User: The target is a NadR/Ttd14 AAA domain-containing protein from Sphingomonadales.

Target sequence: MAQGGADVKRICLHGPESTGKSTLGALLAADLECEVVPEYGRTYCAAHGTDIGTNELIHIAQTQDAMNRAAAERAAEVGAGFVLFDTDPLITAVWADMMFGTMQGYCRDAYFDSFTDFADLYLLLDIDLPFVDDGLRVYAQPAERQRFFDLCAAELDRRSVRYVRIQGLGEARFAAAKAAILESE

Starting minibinder: SERRFVRELIGSFREVAALYRERGASPELEELLERLEVEVDAGSISRSRAFQLLEEFLEAAARQ

Predicted structure:
């Protein structure tokens, strides 16, 4: 019979930049009174720019995974019901495919398929709201946003994880996300 | 907590407004943020009111 970790529901936000992902995570964490782990890739790119290769993406994924795991351990220690991740390694696999997938001979690094410590629920954030440039300035065109979103959804399907697509604006978007989390109990 | 929730939502408004200002944000967007900050300073803003302002902001942004 599992103890500790089985009691903490791990929820991962997954989706394109500028979908309100970080804001939604902060609001959910405040409402559910739990920790949300910030997206390390956003911090990394703010410090180092967006001209990054596969090794940098692996670093980002490994760092995010470590941060997420540490937060889940903290949640278990204090008896929290939830912990939220603003992404995990699955999104960095999507980034790799988006950035390099059209190059001749592209093969996804084996690291990205090796990650299997999936969250209990993924919230797939739709691009059904106005684009807001978050300072990273990549994949801003509508077709690029759609392709990134499609790759995000495809990765969740490919890994057979449980997810709910979150649509809407403002309060409706927050309510849909909260309902998905609570219904997964 | 309710106070933390509203603070996070206001911070989101401020962050997005700053991005739109860099691109030549309309006076309408600036007025929405100003109104929100006044209501926060007065200590009267509810979660529902903060969401209402966010929705007005997003609709105004979509018209740009």
């Amino acid at each position: 019979m599992a103890q500790g970790g089985a009691d903490v529901k791990r929820i991962c936000l997954h989706g394109p930049e500028s979908t309100g992902k970080s804001t939604l995570g902060a609001l959910l964490a405040a409402d559910l009174e739990c920790e949300v782990v910030p997206e390390y890739g956003r911090t990394y790119c703010a410090a180092h720019g967006t001209d990054i290769g596969t090794n940098e993406l692996i670093h980002i994924a490994q760092t995010q995974d470590a941060m997420n795991r540490a937060a889940a351990e903290r949640a278990a220690e204090v008896g929290a019901g939830f912990v939220l991740f603003d992404t995990d390694p699955l999104i960095t696999a999507v980034w790799a495919d988006m950035m390099f997938g059209t190059m001749q001979g592209y093969c996804r690094d084996a690291y990205f398929d090796s990650f299997t410590d999936f969250a209990d629920l993924y919230l797939l954030l739709d691009i059904d709201l106005p684009f807001v440039d978050d300072g990273l300035r990549v994949y801003a065109q509508p077709a690029e946003r759609q392709r990134f979103f499609d790759l995000c959804a495809a990765e969740l399907d490919r890994r057979s994880v449980r997810y709910v697509r979150i649509q809407g604006l403002g309060e409706a978007r927050f309510a849909a996300a909260k309902a998905a989390i609570l219904e997964s109990e | 907590s309710e106070r933390r929730f509203v603070r996070e939502l206001i911070g989101s408004f401020r962050e997005v407004a700053a991005l739109y200002r860099e691109r030549g944000a309309s006076p309408e967007l600036e007025e929405l943020l100003e109104r929100l900050e006044v209501e926060v300073d007065a200590g009267s803003i509810s979660r529902s009111r903060a969401f209402q302002l966010l929705e007005e902001f997003l609709e105004a942004a979509a018209r740009q």

Reply: Every verdict on binding comes from a prediction, and the structures too are computed rather than measured.

User: What does R47K+L58A do to the binder?

Reply: It ranks worse, so the start remains the reference. Binder R47 forms a salt bridge with target D31, and binder L58 grazes target P130. Lysine keeps the charge with less reach, but the variant cannot be placed reliably, leaving the cause open.

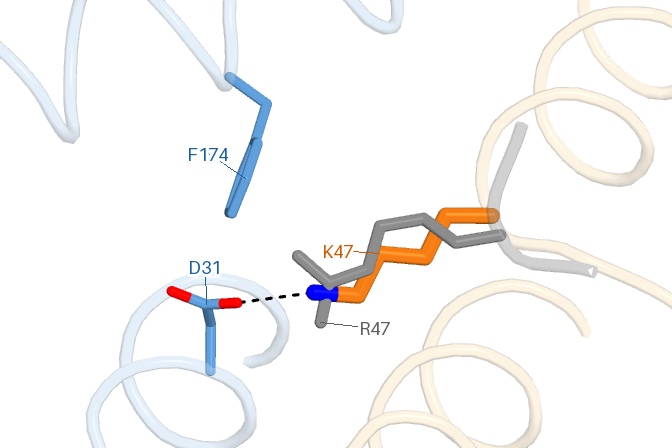
Binder change R47K near target D31 and F174, with the old side chain gray, the new one orange and target residues blue. Each close-up shows one of several predicted models, with close polar atoms joined by dashes; some don't hold up in repeat predictions, and the text doesn't count them.

User: How about R4E+F51L?

Reply: Predicted affinity falls. In the reference, R4 rests on target A30, while F51, on binder helix 3, sits against target L27, G170, E171 and F174. The new arrangement is uncertain, so either the charge reversal or the missing ring could be responsible.

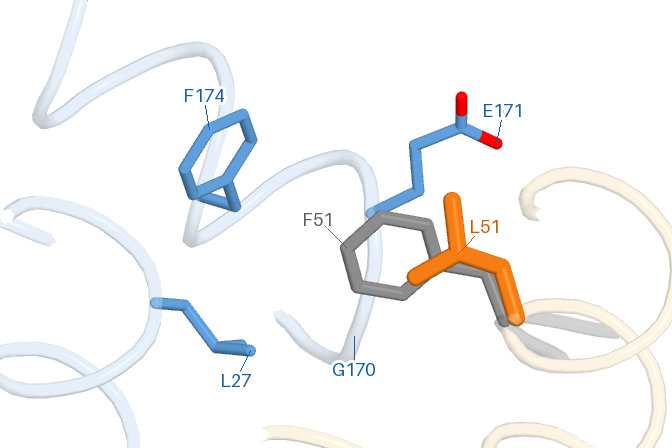
F51L laid onto the reference pose, with target L27, G170, E171 and F174.

User: And E8V+R23I?

Reply: This variant comes out ahead in the prediction and becomes the reference. On binder helix 1, E8 leans on target A26, whereas V8 also reaches target L27. Binder I23 gives up arginine's salt bridge to target D133 and only brushes target V132. Binder S12 and V16 also loosen from target T23 and V132, respectively. Valine's match to a nonpolar patch may outweigh these losses, though neither change is tested alone.

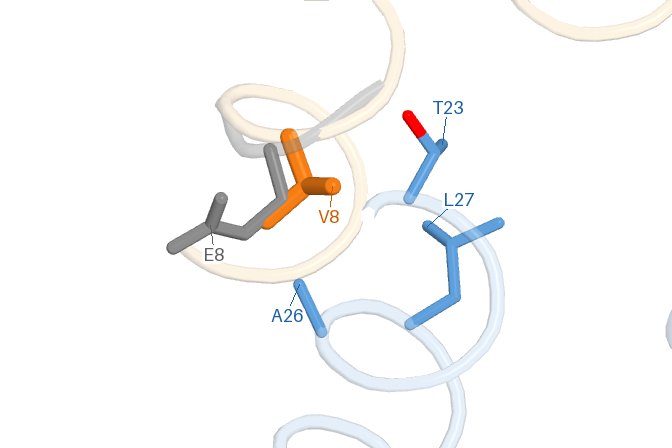
E8V beside target T23, A26 and L27.

User: What happens with S12H+F51R?

Reply: It ranks far worse, and the binder is modelled in a different pose. Binder S12 only skims target T23, while H12 meets target A26, V36 and P38 and hydrogen-bonds to the V36 backbone. Of the ring's target partners, binder R51 keeps just L27, suggesting that a charge suits this site poorly.

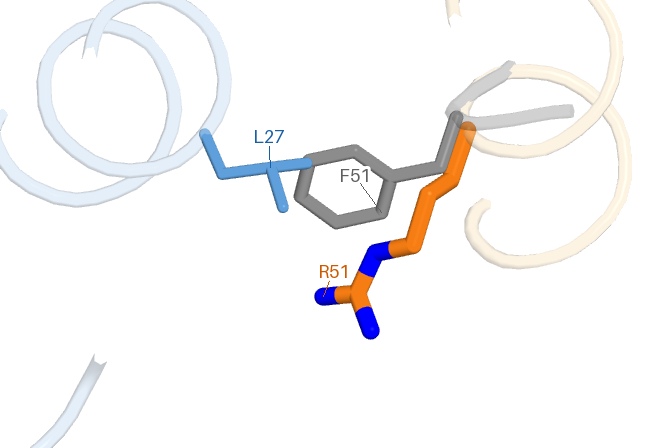
F51R with target L27, the old binder laid onto the new pose.

User: What about F5W+Y20L?

Reply: Predicted affinity falls sharply. Binder F5 nestles against target L27, A30, D31 and F174, and binder Y20 against target V132. Tryptophan may be too bulky, or leucine too short, but no dependable structure emerges to show it.

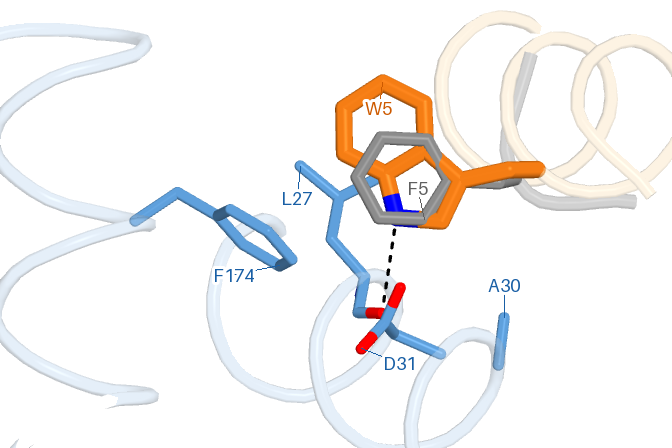
F5W among target L27, A30, D31 and F174.

User: How does V8W+A62M fare?

Reply: It underperforms badly in silico. Both changes enlarge small binder side chains, V8 against target A26 and L27, and A62 at the edge of target P130. Crowding is plausible, although the variant's placement is unresolved.

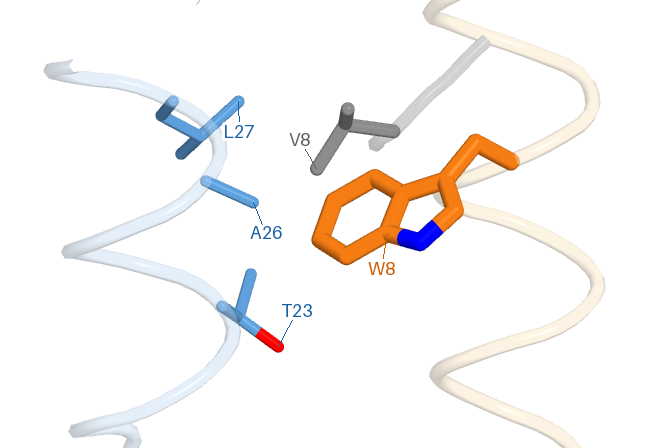
V8W laid onto the reference pose, with target T23, A26 and L27.

User: And F5I+E55D?

Reply: The pair is predicted to stabilize the complex, and both changes carry forward. Binder I5 retains target L27, D31 and F174 but lets go of A30. The shorter binder D55 loses glutamate's hydrogen bond to the target E171 backbone and only grazes target G170. Elsewhere, binder S12 and Y20 gain hydrogen bonds to target T23 and the D133 backbone, while binder L19 leaves target V132 and binder R47 loses its bridge to target D31. The helices may settle more favorably, but neither change can take sole credit.

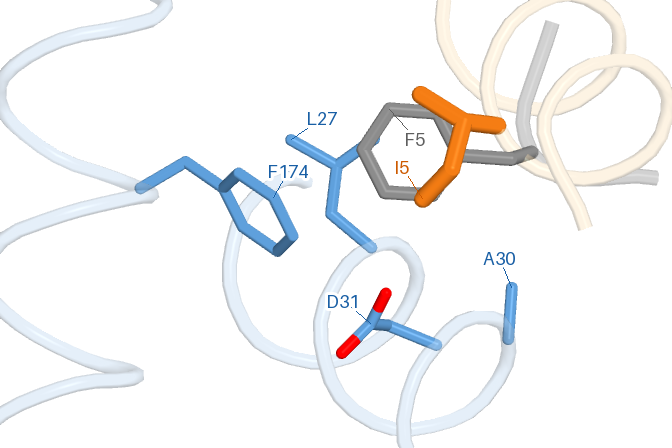
F5I among target L27, A30, D31 and F174.

User: What does F51Y+D55E give?

Reply: It comes out far behind in the prediction, with no trustworthy pose. Binder D55 makes little contact, and earlier references tolerate glutamate there, so suspicion falls on tyrosine. Its hydroxyl may be hard to accommodate where binder F51 meets target L27, G170, E171 and F174.

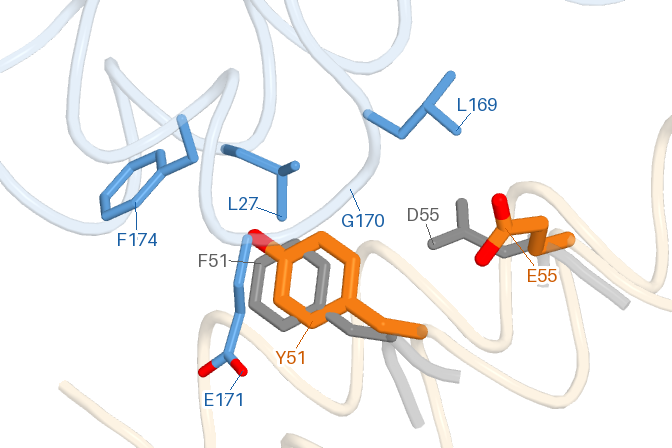
F51Y+D55E with target L27, L169, G170, E171 and F174.

User: How about F51G+L54Y?

Reply: This is predicted to destabilize the complex severely. Glycine removes the binder's F51 ring and tends to weaken helices, while tyrosine adds bulk where binder L54 brushes target T23. Either could hurt, and the new contacts cannot be assigned.

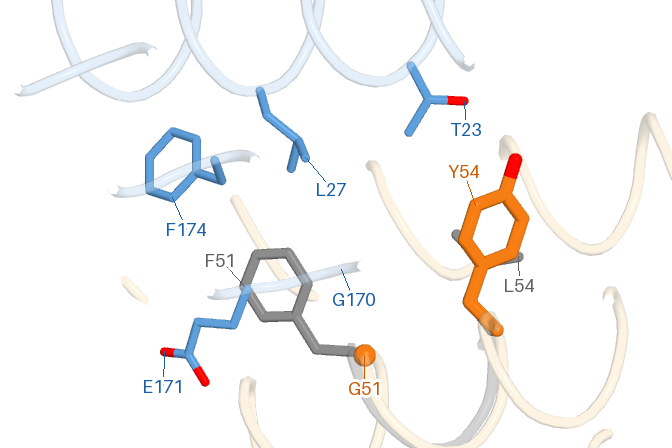
F51G+L54Y laid onto the reference pose, with target T23, L27, G170, E171 and F174.

User: And S12F+L19A?

Reply: Predicted affinity falls steeply. Binder F12 still touches target T23 but cannot make serine's hydrogen bond. Binder L19 lies against target D134, whereas A19 scarcely reaches target D133. Binder I5 also loses target F174, and binder Y20 loses target V132 and its bond to the D133 backbone, suggesting a disturbance along helix 1.

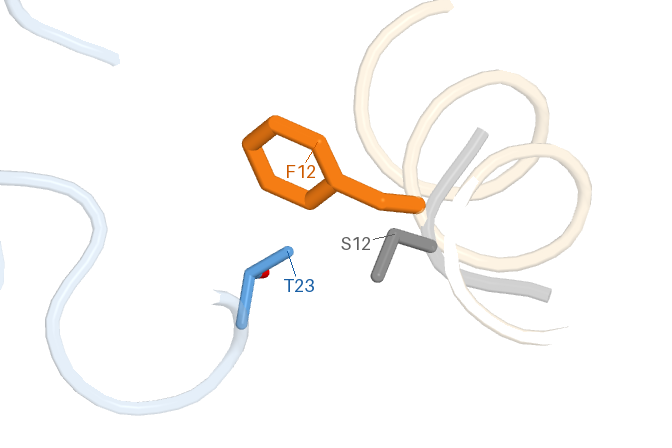
S12F beside target T23.

User: What comes of S48N+F51I?

Reply: The variant ranks much worse, and its binding mode is unclear. Binder S48 has only glancing contact with target E171, while binder F51 is central to the interface. Branched isoleucine probably cannot replace a flat ring against target L27 and F174, though asparagine may contribute.

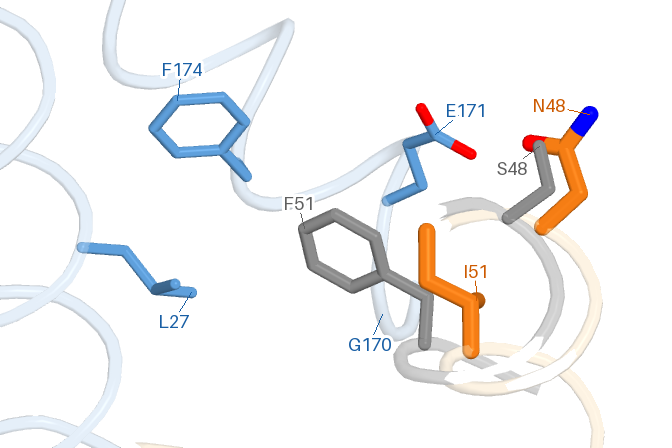
S48N+F51I laid onto the reference pose, with target L27, G170, E171 and F174.

User: What about A25M+R47Q?

Reply: In silico, it underperforms by a wide margin. Binder A25 lies in a loop with no consistent target contact, and binder R47 now forms a salt bridge with target E171. Neutral glutamine would forfeit that pairing, a possible cause that the uncertain structure cannot confirm.

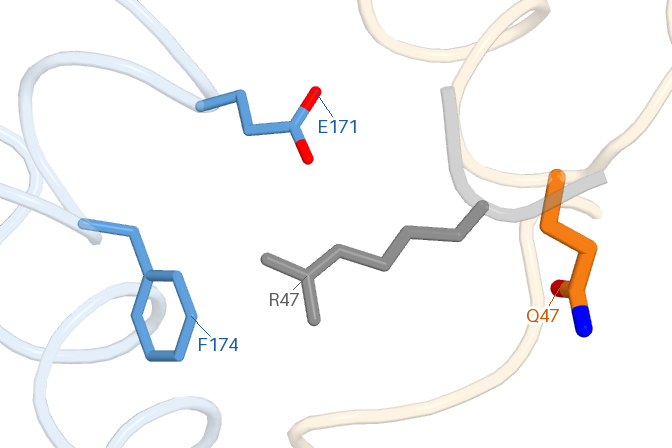
R47Q laid onto the reference pose, with target E171 and F174.

User: How does L9Q+A62R do?

Reply: It lands far behind in the prediction. Binder L9 and A62 make nonpolar contacts with target L27 and P130, respectively. Polar or charged replacements presumably suit those surfaces less well, but where they would sit is unknown.

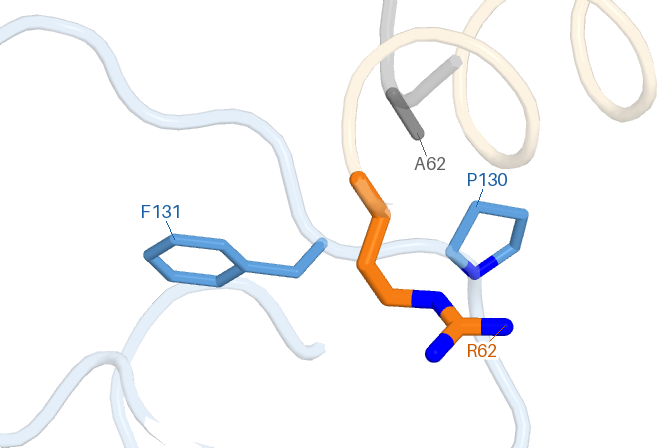
A62R near target P130 and F131.

User: And I23R+L58S?

Reply: Predicted affinity rises, making this the reference. Where binder I23 merely skims target D133, the restored arginine forms a salt bridge with it and hydrogen-bonds to the target G135 backbone. Binder Y20 also settles against target D133. Binder S58, like leucine, only brushes target P130 and V132, so arginine is the likelier contributor, though it is not isolated.

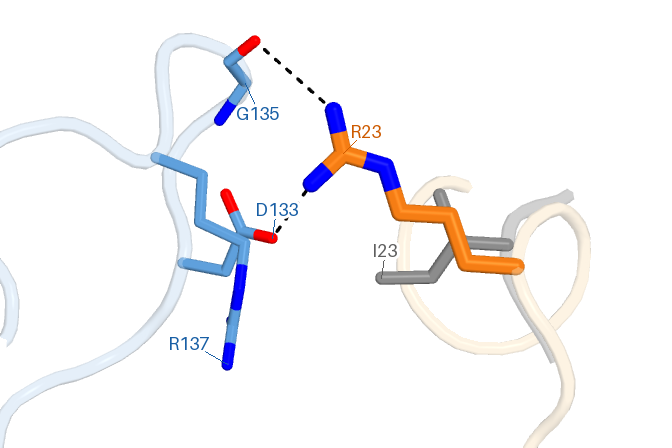
I23R with target D133, G135 and R137.

User: What does L9A+S12E do?

Reply: It ranks worse. Binder E12 preserves serine's hydrogen bond to target T23, but binder A9 hardly reaches target L27, which binder I5 also loses. Binder V8, R23 and D55 gain contacts with target A30, G135 and G170, respectively, apparently too little to offset the thinner cover on L27.

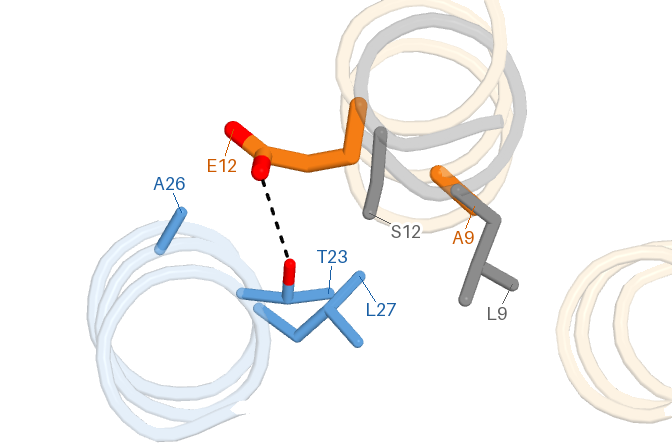
L9A+S12E beside target T23, A26 and L27.

User: Which design ranks best overall, and what does this target want?

Reply: The best carries F5I+E8V+E55D+L58S and ranks far better than the start, with a confidently predicted interface.

Its sequence: SERRIVRVLIGSFREVAALYRERGASPELEELLERLEVEVDAGSISRSRAFQLLDEFSEAAARQ

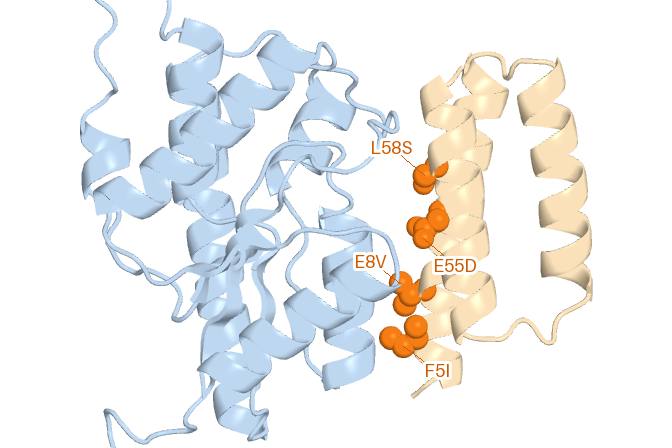
The final complex, target pale blue and binder pale orange, with side chains that differ from the start as orange spheres.

The predictions favor nonpolar cover around target L27, supplied by aliphatic I5, V8 and L9 on binder helix 1 and F51 on helix 3. Every variant replacing F51 ranks lower, though each includes another change. Around this core, they favor a small hydrogen-bonding binder S12 at target T23, and binder L19, Y20 and positively charged R23 along the target's acidic V132 to G135 loop. Binder R4 and R47 pair with target E33 and E171, and small binder A62 fits against target P130.

As far as paired changes can show, the predictions argue against tryptophan at binder positions 5 or 8, rings at 12, small or polar residues at 9, long side chains at 62, and giving up R47 or F51.